User: The target is a thioredoxin domain-containing protein from Planctomycetota, possibly just one domain of it: MADFKFLDAESLDTHLTTTAGLQLVHFGSSLVTSCNFMRRSLSIISPEFQGDLQMIEIELQLTQVEVVQRFQVRSLPTILIFKGDQIVERLERILLPAELRQFLQDTVSFHTEPGIVPKPKDQESSS

The starting design is a 64-residue minibinder: MSEEEVRRAYERYRAIVRRVFGSEENLAGISDRELLEAFRVYLKRNGLLDPEVEAIVEEMIRNA

Computed backbone of the complex, before any changes:
């Protein structure tokens, strides 16, 4: 199996502030069948991204609706990609493995490529 | 919190759960009683479960 890190939702903020690099966070639930498909797609492609981003699985509990508000999670599954404490990508639909691979390849290239000015924390786009 | 405020908070909590977790099929195995019990844990985790609120929620659970 590909290496996912499983975190409780309450640990996410601490993890993001103490860990360097791109962090892909999949908010899901075993109650939601589409999350199983998304997790499987991530598992298929995750070996290709070792060293480029860390993949984190969060099983959202019914008791954790404050997480929904904090990260503006509108539905499951939701993928957020963080660079530090900044969300740099948000994906709220299911992608097939090939489509997800392309999306992640593009994300990694944009945020780690030498000579490209990183997106500032305070701005949504470069000018 | 009054009893009316607790019941209103539960309806908001329930609406969020339905929106995020999706269709009734996804939640079909979760009884109203089980959802109230999850709500009680949510209130406790967020520091909103004082003895008066707890008594109201326990009555709601008993009636579910």
């Amino acid at each position: 199996m590909a290496d996912f890190k499983f975190l409780d939702a309450e640990s996410l903020d601490t993890h993001l502030t103490t860990t360097a690099g791109l962090q892909l966070v999949h908010f899901g639930s075993s109650l939601v069948t589409s999350c199983n498909f998304m997790r499987r797609s991530l598992s298929i492609i995750s070996p290709e991204f070792q060293g480029d981003l860390q993949m984190i699985e969060i099983e959202l509990q019914l008791t954790q609706v404050e997480v929904v508000q904090r990260f503006q999670v509108r539905s499951l599954p939701t993928i957020l990609i963080f660079k530090g404490d900044q969300i740099v990508e948000r994906l709220e639909r299911i992608l097939l493995p090939a489509e997800l691979r392309q999306f992640l390849q593009d994300t990694v290239s944009f945020h780690t490529e030498p000579g490209i000015v990183p997106k500032p924390k305070d701005q949504e786009s470069s000018s | 919190m009054s009893e009316e405020e607790v019941r209103r908070a539960y309806e908001r909590y329930r609406a969020i759960v339905r929106r995020v977790f999706g269709s009734e099929e996804n939640l079909a195995g979760i009884s109203d009683r089980e959802l109230l019990e999850a709500f009680r844990v949510y209130l406790k985790r967020n520091g909103l479960l004082d003895p008066e609120v707890e008594a109201i929620v326990e009555e709601m659970i008993r009636n579910a």

Where does it sit?

Reply: Every structure and outcome here is computed, not measured. The binder's first helix lies against target loops bearing Leu31, Leu62 and Leu76, and against helical Val65 and Val68. Its second helix meets the target's Thr63, Val65, Glu10 and Glu66. Each candidate makes swaps in the binder and is compared with the parent, the best design so far.

User: What does tyrosine 42 to glutamate do?

Reply: Tyr42, in the second helix, rests on the target's Thr63 and Val65. The swap is predicted to be deleterious. Glutamate only skims that surface, and binder Arg45 loses its salt bridge to target Glu66. A negative charge probably substitutes poorly for a ring beside this acidic residue.

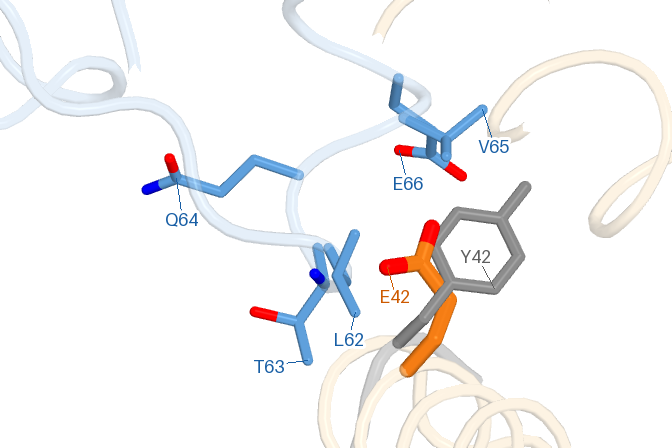
Tyrosine 42 to glutamate near target Thr63, Val65 and Glu66, with the old side chain gray, the new orange and target residues blue. The close-ups each come from a single predicted structure, whose polar contacts are dashed; the text counts only contacts that most of the models share.

User: And phenylalanine 21 to leucine?

Reply: Phe21, in the first helix, nestles among the target's Ser29, Leu31, Val32, Leu60, Leu62 and Leu76. This candidate scores far below the parent, with no reliable placement on the target. Leucine is hydrophobic too, but may be too small to fill that pocket.

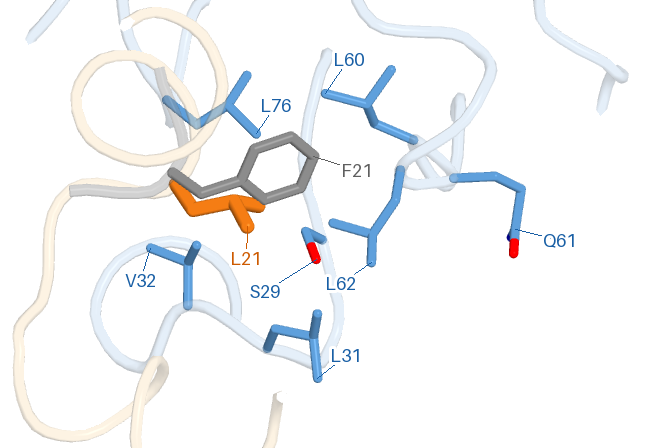
Phenylalanine 21 to leucine among target Leu31, Leu60, Leu62 and Leu76.

User: What about asparagine 26 to arginine?

Reply: Asn26, in the loop after the first helix, leans on target Leu31. The change is predicted to be neutral, so the parent stays. Arginine just brushes the target's Leu31 and Val32, suggesting the original contact matters little.

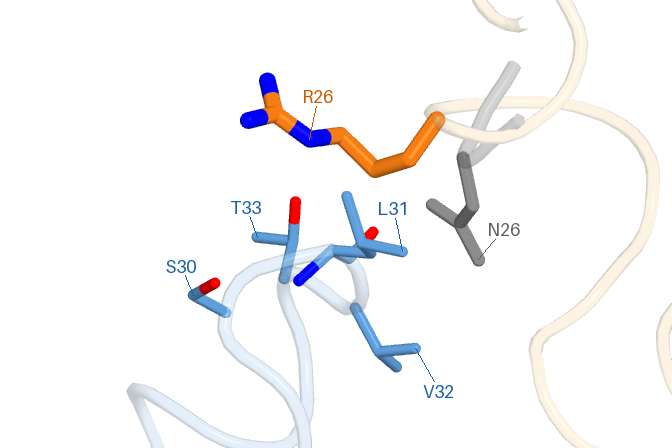
Asparagine 26 to arginine near target Leu31 and Val32.

User: Suppose we combine serine 23 to glycine, asparagine 26 to glycine and glutamate 52 to serine.

Reply: Only Asn26 has a steady contact, with target Leu31; Ser23 shares its loop, and Glu52 is in the third helix. Together the swaps are predicted to be beneficial, and this becomes the parent. None of the new residues holds a contact. Glycines might let the loop turn more easily, but no single swap can be credited.

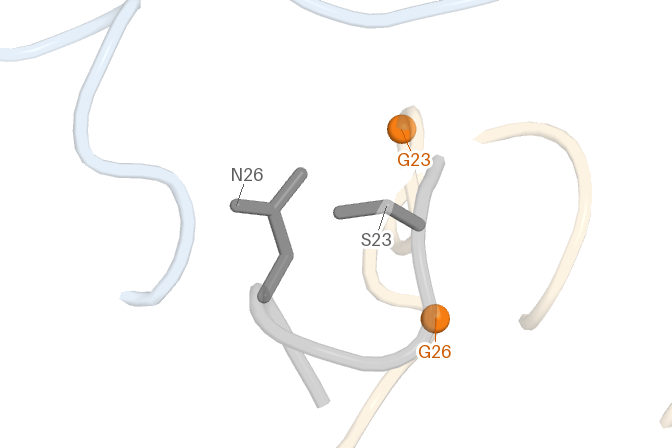
Serine 23 to glycine and asparagine 26 to glycine, models superimposed, with no target residue close enough to draw.

User: How about isoleucine 30 to leucine, leucine 35 to glutamate and tyrosine 42 to glutamate?

Reply: Loop residue Ile30 lies against target Leu62, which second-helix Leu35 grazes, while Tyr42 covers target Thr63 and Val65. The trio scores far below the parent and has no dependable pose. Glu42 is already unfavorable alone, and a charge at 35 may also disturb the binder's core.

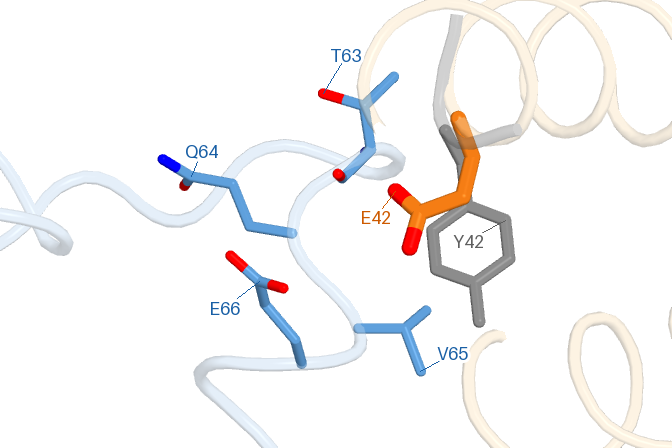
Tyrosine 42 to glutamate beside target Thr63, Val65 and Glu66.

User: Asparagine 46 to histidine?

Reply: Asn46, in the second helix, hardly reaches target Glu66. Histidine is predicted to be deleterious. It forms a hydrogen bond to Glu66, and binder Phe21 gains contact with target Leu31, so the contacts don't explain the result.

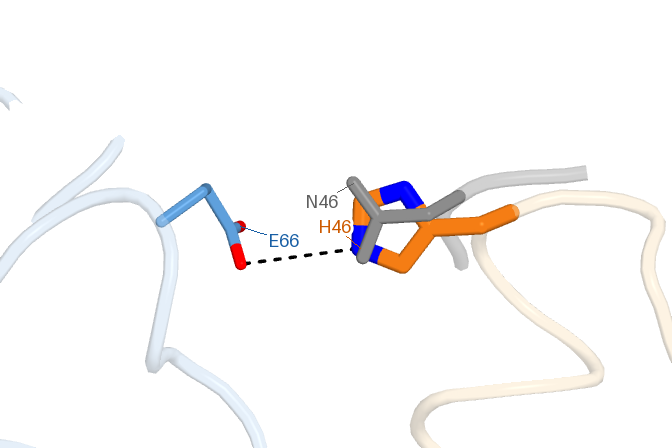
Asparagine 46 to histidine beside target Glu66.

User: What happens with glutamate 24 to aspartate, glutamate 34 to aspartate and alanine 38 to proline?

Reply: Neither Glu24, in the loop, nor Glu34, in the second helix, touches the target steadily; Ala38 sits against target Leu62. The candidate scores below the parent. Pro38 keeps that contact, Asp34 grazes the same leucine, and Asp24 finds no partner. Proline may strain the helix, though the swaps aren't separated here.

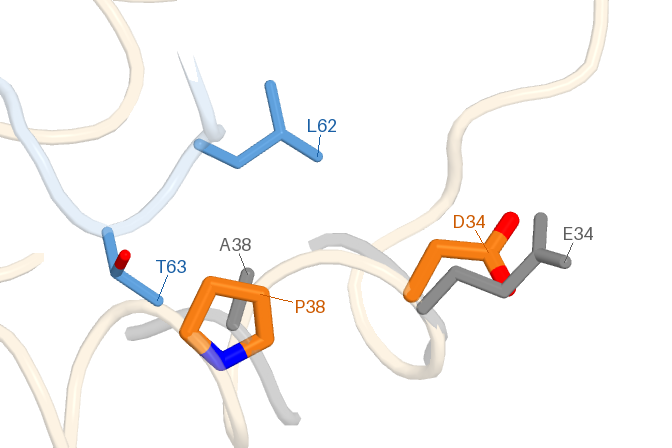
Alanine 38 to proline and glutamate 34 to aspartate near target Leu62 and Thr63.

User: And serine 31 to threonine, asparagine 46 to glutamine and serine 52 to glutamate?

Reply: The binder's Ser31 and Ser52 have no lasting contacts, and Asn46 only brushes target Glu66. This set is predicted to be neutral and isn't kept. The new residues behave like the old. Restoring Glu52 without an evident cost hints that the earlier gain comes from the glycines.

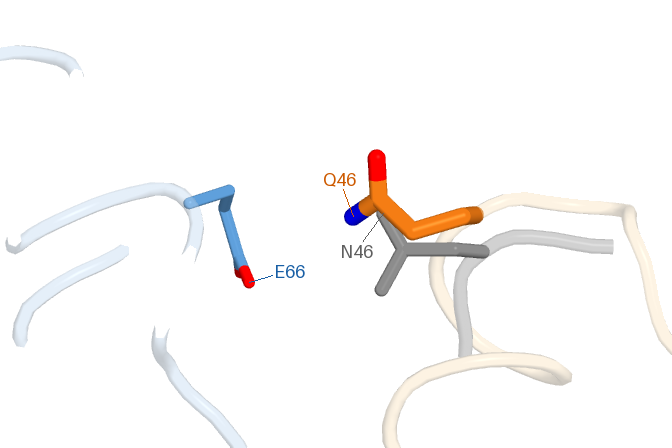
Asparagine 46 to glutamine near target Glu66.

User: What of valine 20 to leucine, isoleucine 30 to lysine and alanine 38 to glycine?

Reply: Val20, in the first helix, fits against the target's Val68, Ser75 and Leu76, making a backbone-to-backbone hydrogen bond with Leu76. Ile30 and Ala38 both touch target Leu62. The combination is predicted to be strongly deleterious, and its position on the target is uncertain. Several nonpolar contacts are altered at once, so any could be responsible.

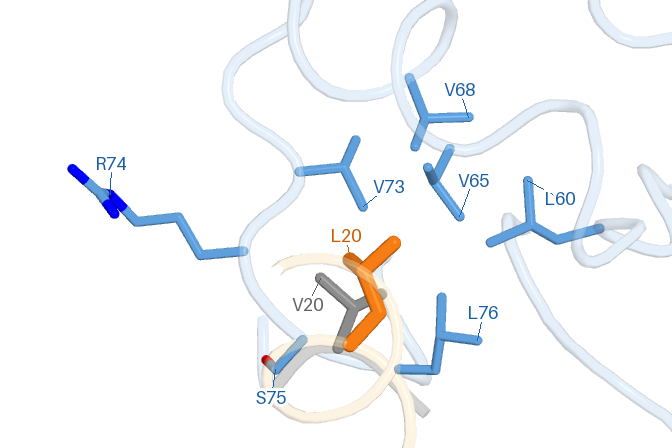
Valine 20 to leucine among target Val68, Ser75 and Leu76.

User: What does glutamate 24 to aspartate do alone?

Reply: Glu24 has no steady target contact. The candidate scores far above the parent and replaces it. Asp24 settles against the target's Val32 and Thr33 and hydrogen-bonds to both the backbone and side chain of Ser34. Binder Asn46 also gains a hydrogen bond to target Glu66, while Ala38 eases off target Leu62. The shorter side chain probably places its carboxylate just where a target helix begins, a favorable spot for negative charge. The earlier candidate containing Asp24 lacks these bonds, so its other swaps apparently mask the benefit.

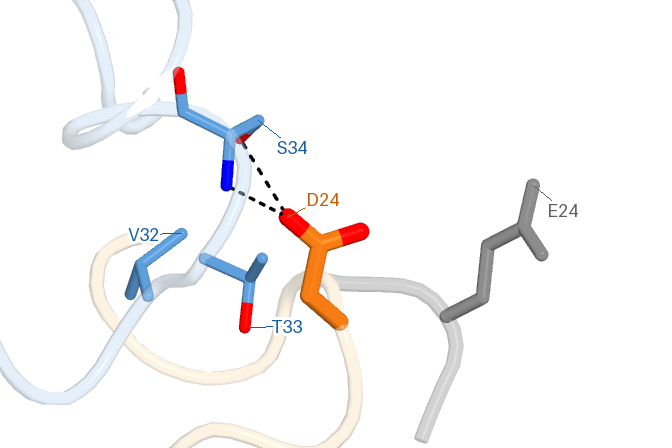
Glutamate 24 to aspartate beside target Val32, Thr33 and Ser34, models superimposed.

User: Consider arginine 19 to phenylalanine, aspartate 24 to histidine and alanine 38 to histidine.

Reply: Arg19, in the first helix, skims target Arg74 and Ser75; Asp24 bonds to target Ser34; Ala38 grazes target Leu62 and Thr63. The result falls far below the parent's score, with no trustworthy pose. Losing the carboxylate is a plausible cause, as is crowding by the new rings.

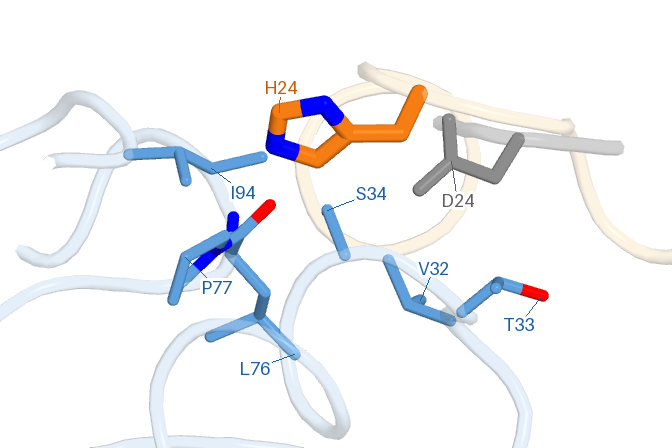
Aspartate 24 to histidine near target Val32, Thr33 and Ser34, models superimposed.

User: And arginine 19 to methionine, phenylalanine 21 to valine and glycine 26 to aspartate?

Reply: Phe21 fills its leucine-lined pocket, while Arg19 lightly touches target Arg74 and Ser75, and Gly26 target Leu31. These swaps are predicted to be highly deleterious, leaving no convincing complex. Valine probably underfills the pocket, as leucine seems to, though the other swaps may contribute.

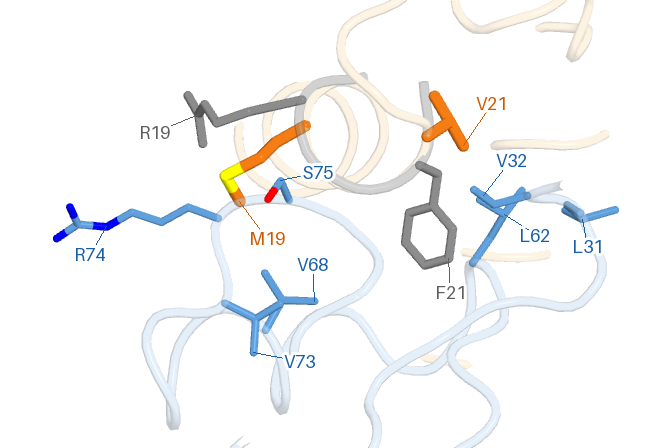
Phenylalanine 21 to valine and arginine 19 to methionine near target Leu31, Leu62 and Arg74.

User: How does glycine 26 to alanine fare with tyrosine 42 to aspartate and arginine 45 to glycine?

Reply: Gly26 brushes target Leu31, Tyr42 covers target Thr63 and Val65, and second-helix Arg45 forms salt bridges with target Glu10 and Glu66. The candidate scores far below the parent. Ala26 still just brushes Leu31, but Asp42 keeps only Thr63, Gly45 holds nothing, and Asp24 loses its bond to the side chain of target Ser34. Removing a positive charge and adding a negative one likely clashes with this acidic patch.

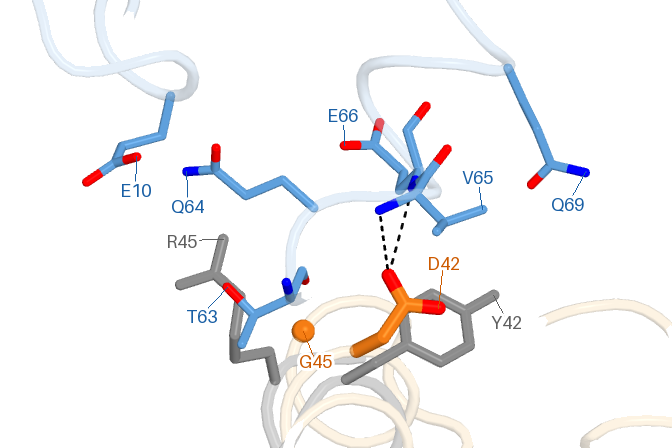
Tyrosine 42 to aspartate and arginine 45 to glycine near target Glu10, Thr63, Val65 and Glu66.

User: Alanine 38 to glycine by itself?

Reply: Ala38 makes only faint contact with target Leu62 and Thr63. The prediction is strongly deleterious. Glycine grazes just Thr63, and Asn46 loses its bond to target Glu66. These small changes hardly account for the drop; glycine may loosen the helix carrying Tyr42 and Arg45.

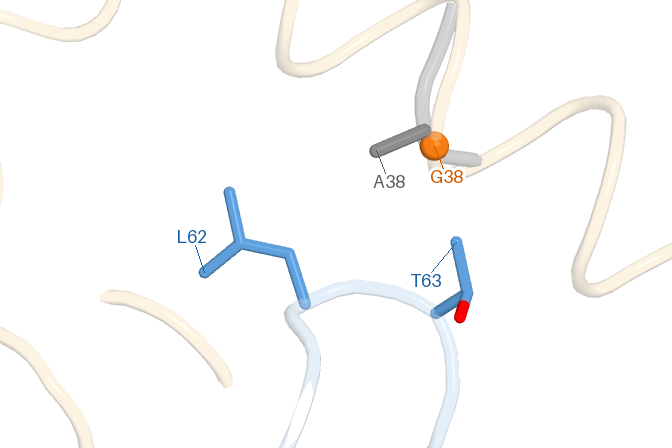
Alanine 38 to glycine beside target Leu62 and Thr63.

User: What about tyrosine 13 to phenylalanine, valine 41 to tyrosine and tyrosine 42 to leucine?

Reply: Tyr13, in the first helix, hydrogen-bonds to the backbone of target Leu62 and lies on target Val65. Second-helix Val41 meets target Thr63, and Tyr42 both Thr63 and Val65. This scores far below the parent. Phe13 touches Leu62 and Val65 but has no hydroxyl for the bond, Tyr41 keeps Thr63, and Leu42 scarcely reaches it. The lost bond and thinner coverage may both matter.

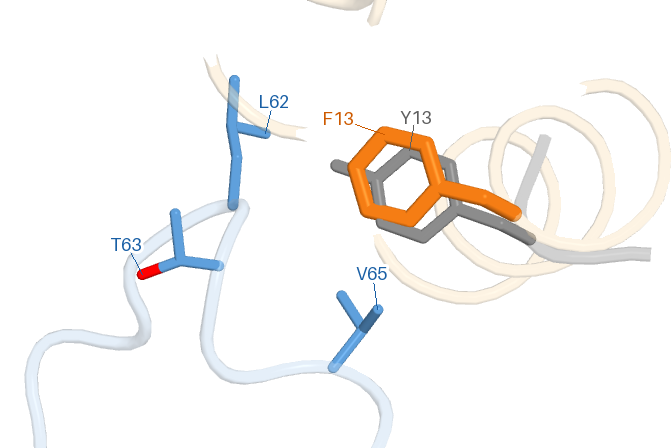
Tyrosine 13 to phenylalanine beside target Leu62, Thr63 and Val65.

User: And valine 20 to isoleucine?

Reply: Val20 now contacts the target's Val68, Val73, Arg74 and Leu76. The swap is predicted to be strongly deleterious. Isoleucine keeps the backbone bond to Leu76 but loses Val73, while binder Phe21, Asp24 and Ile30 lose contact with target Gln61, Val32 and Leu62, respectively. One extra carbon seems enough to shift the binder in a tight spot.

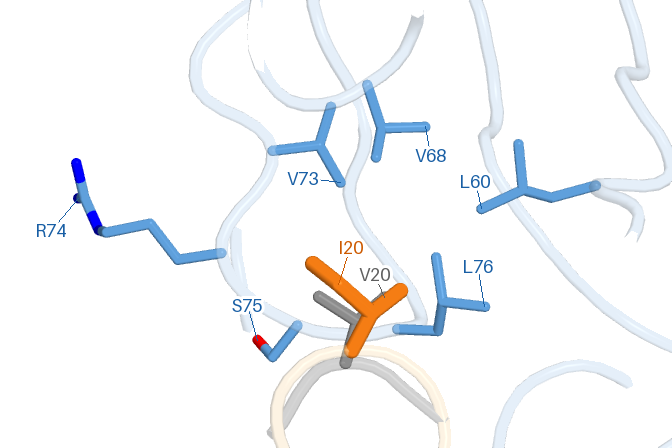
Valine 20 to isoleucine among target Val68, Val73, Arg74 and Leu76.

User: Which design comes out best?

Reply: The one carrying serine 23 to glycine, glutamate 24 to aspartate, asparagine 26 to glycine and glutamate 52 to serine. It scores far above the start, with a confidently predicted interface: MSEEEVRRAYERYRAIVRRVFGGDEGLAGISDRELLEAFRVYLKRNGLLDPSVEAIVEEMIRNA

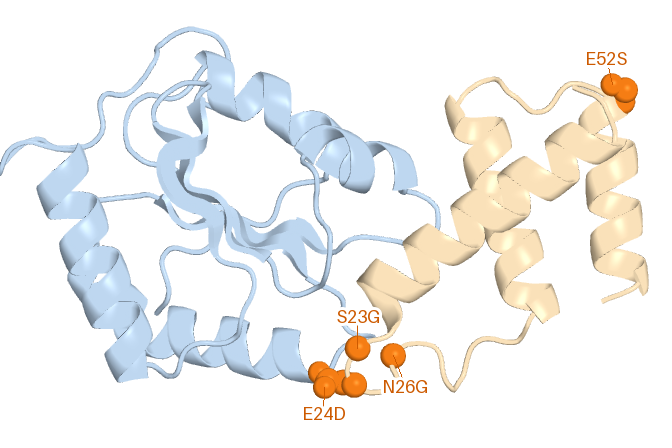
The final complex, target pale blue and binder pale orange, with side chains that differ from the start as orange spheres.

User: So what does this target want from a binder?

Reply: The predictions favor a snug hydrophobic center: binder Phe21 among the target's Leu60, Leu62 and Leu76, and Val20 beside Val68, backbone-bonded to Leu76. At the edge, they favor a short carboxylate, Asp24, bonding to target Ser34 from a glycine-containing loop.

The best model also covers the target's Leu62, Thr63 and Val65 with binder Tyr13, Ile16, Ile30, Val41 and Tyr42, with Tyr13 bonding to the target backbone. Binder Arg45 pairs with target Glu10 and Glu66, and Asn46 bonds to Glu66. Several of these roles are inferred only from contacts or combined swaps.

The predictions argue against smaller side chains at binder position 21, larger ones at 20, acids at 42, histidine at 46, and glycine or probably proline at 38.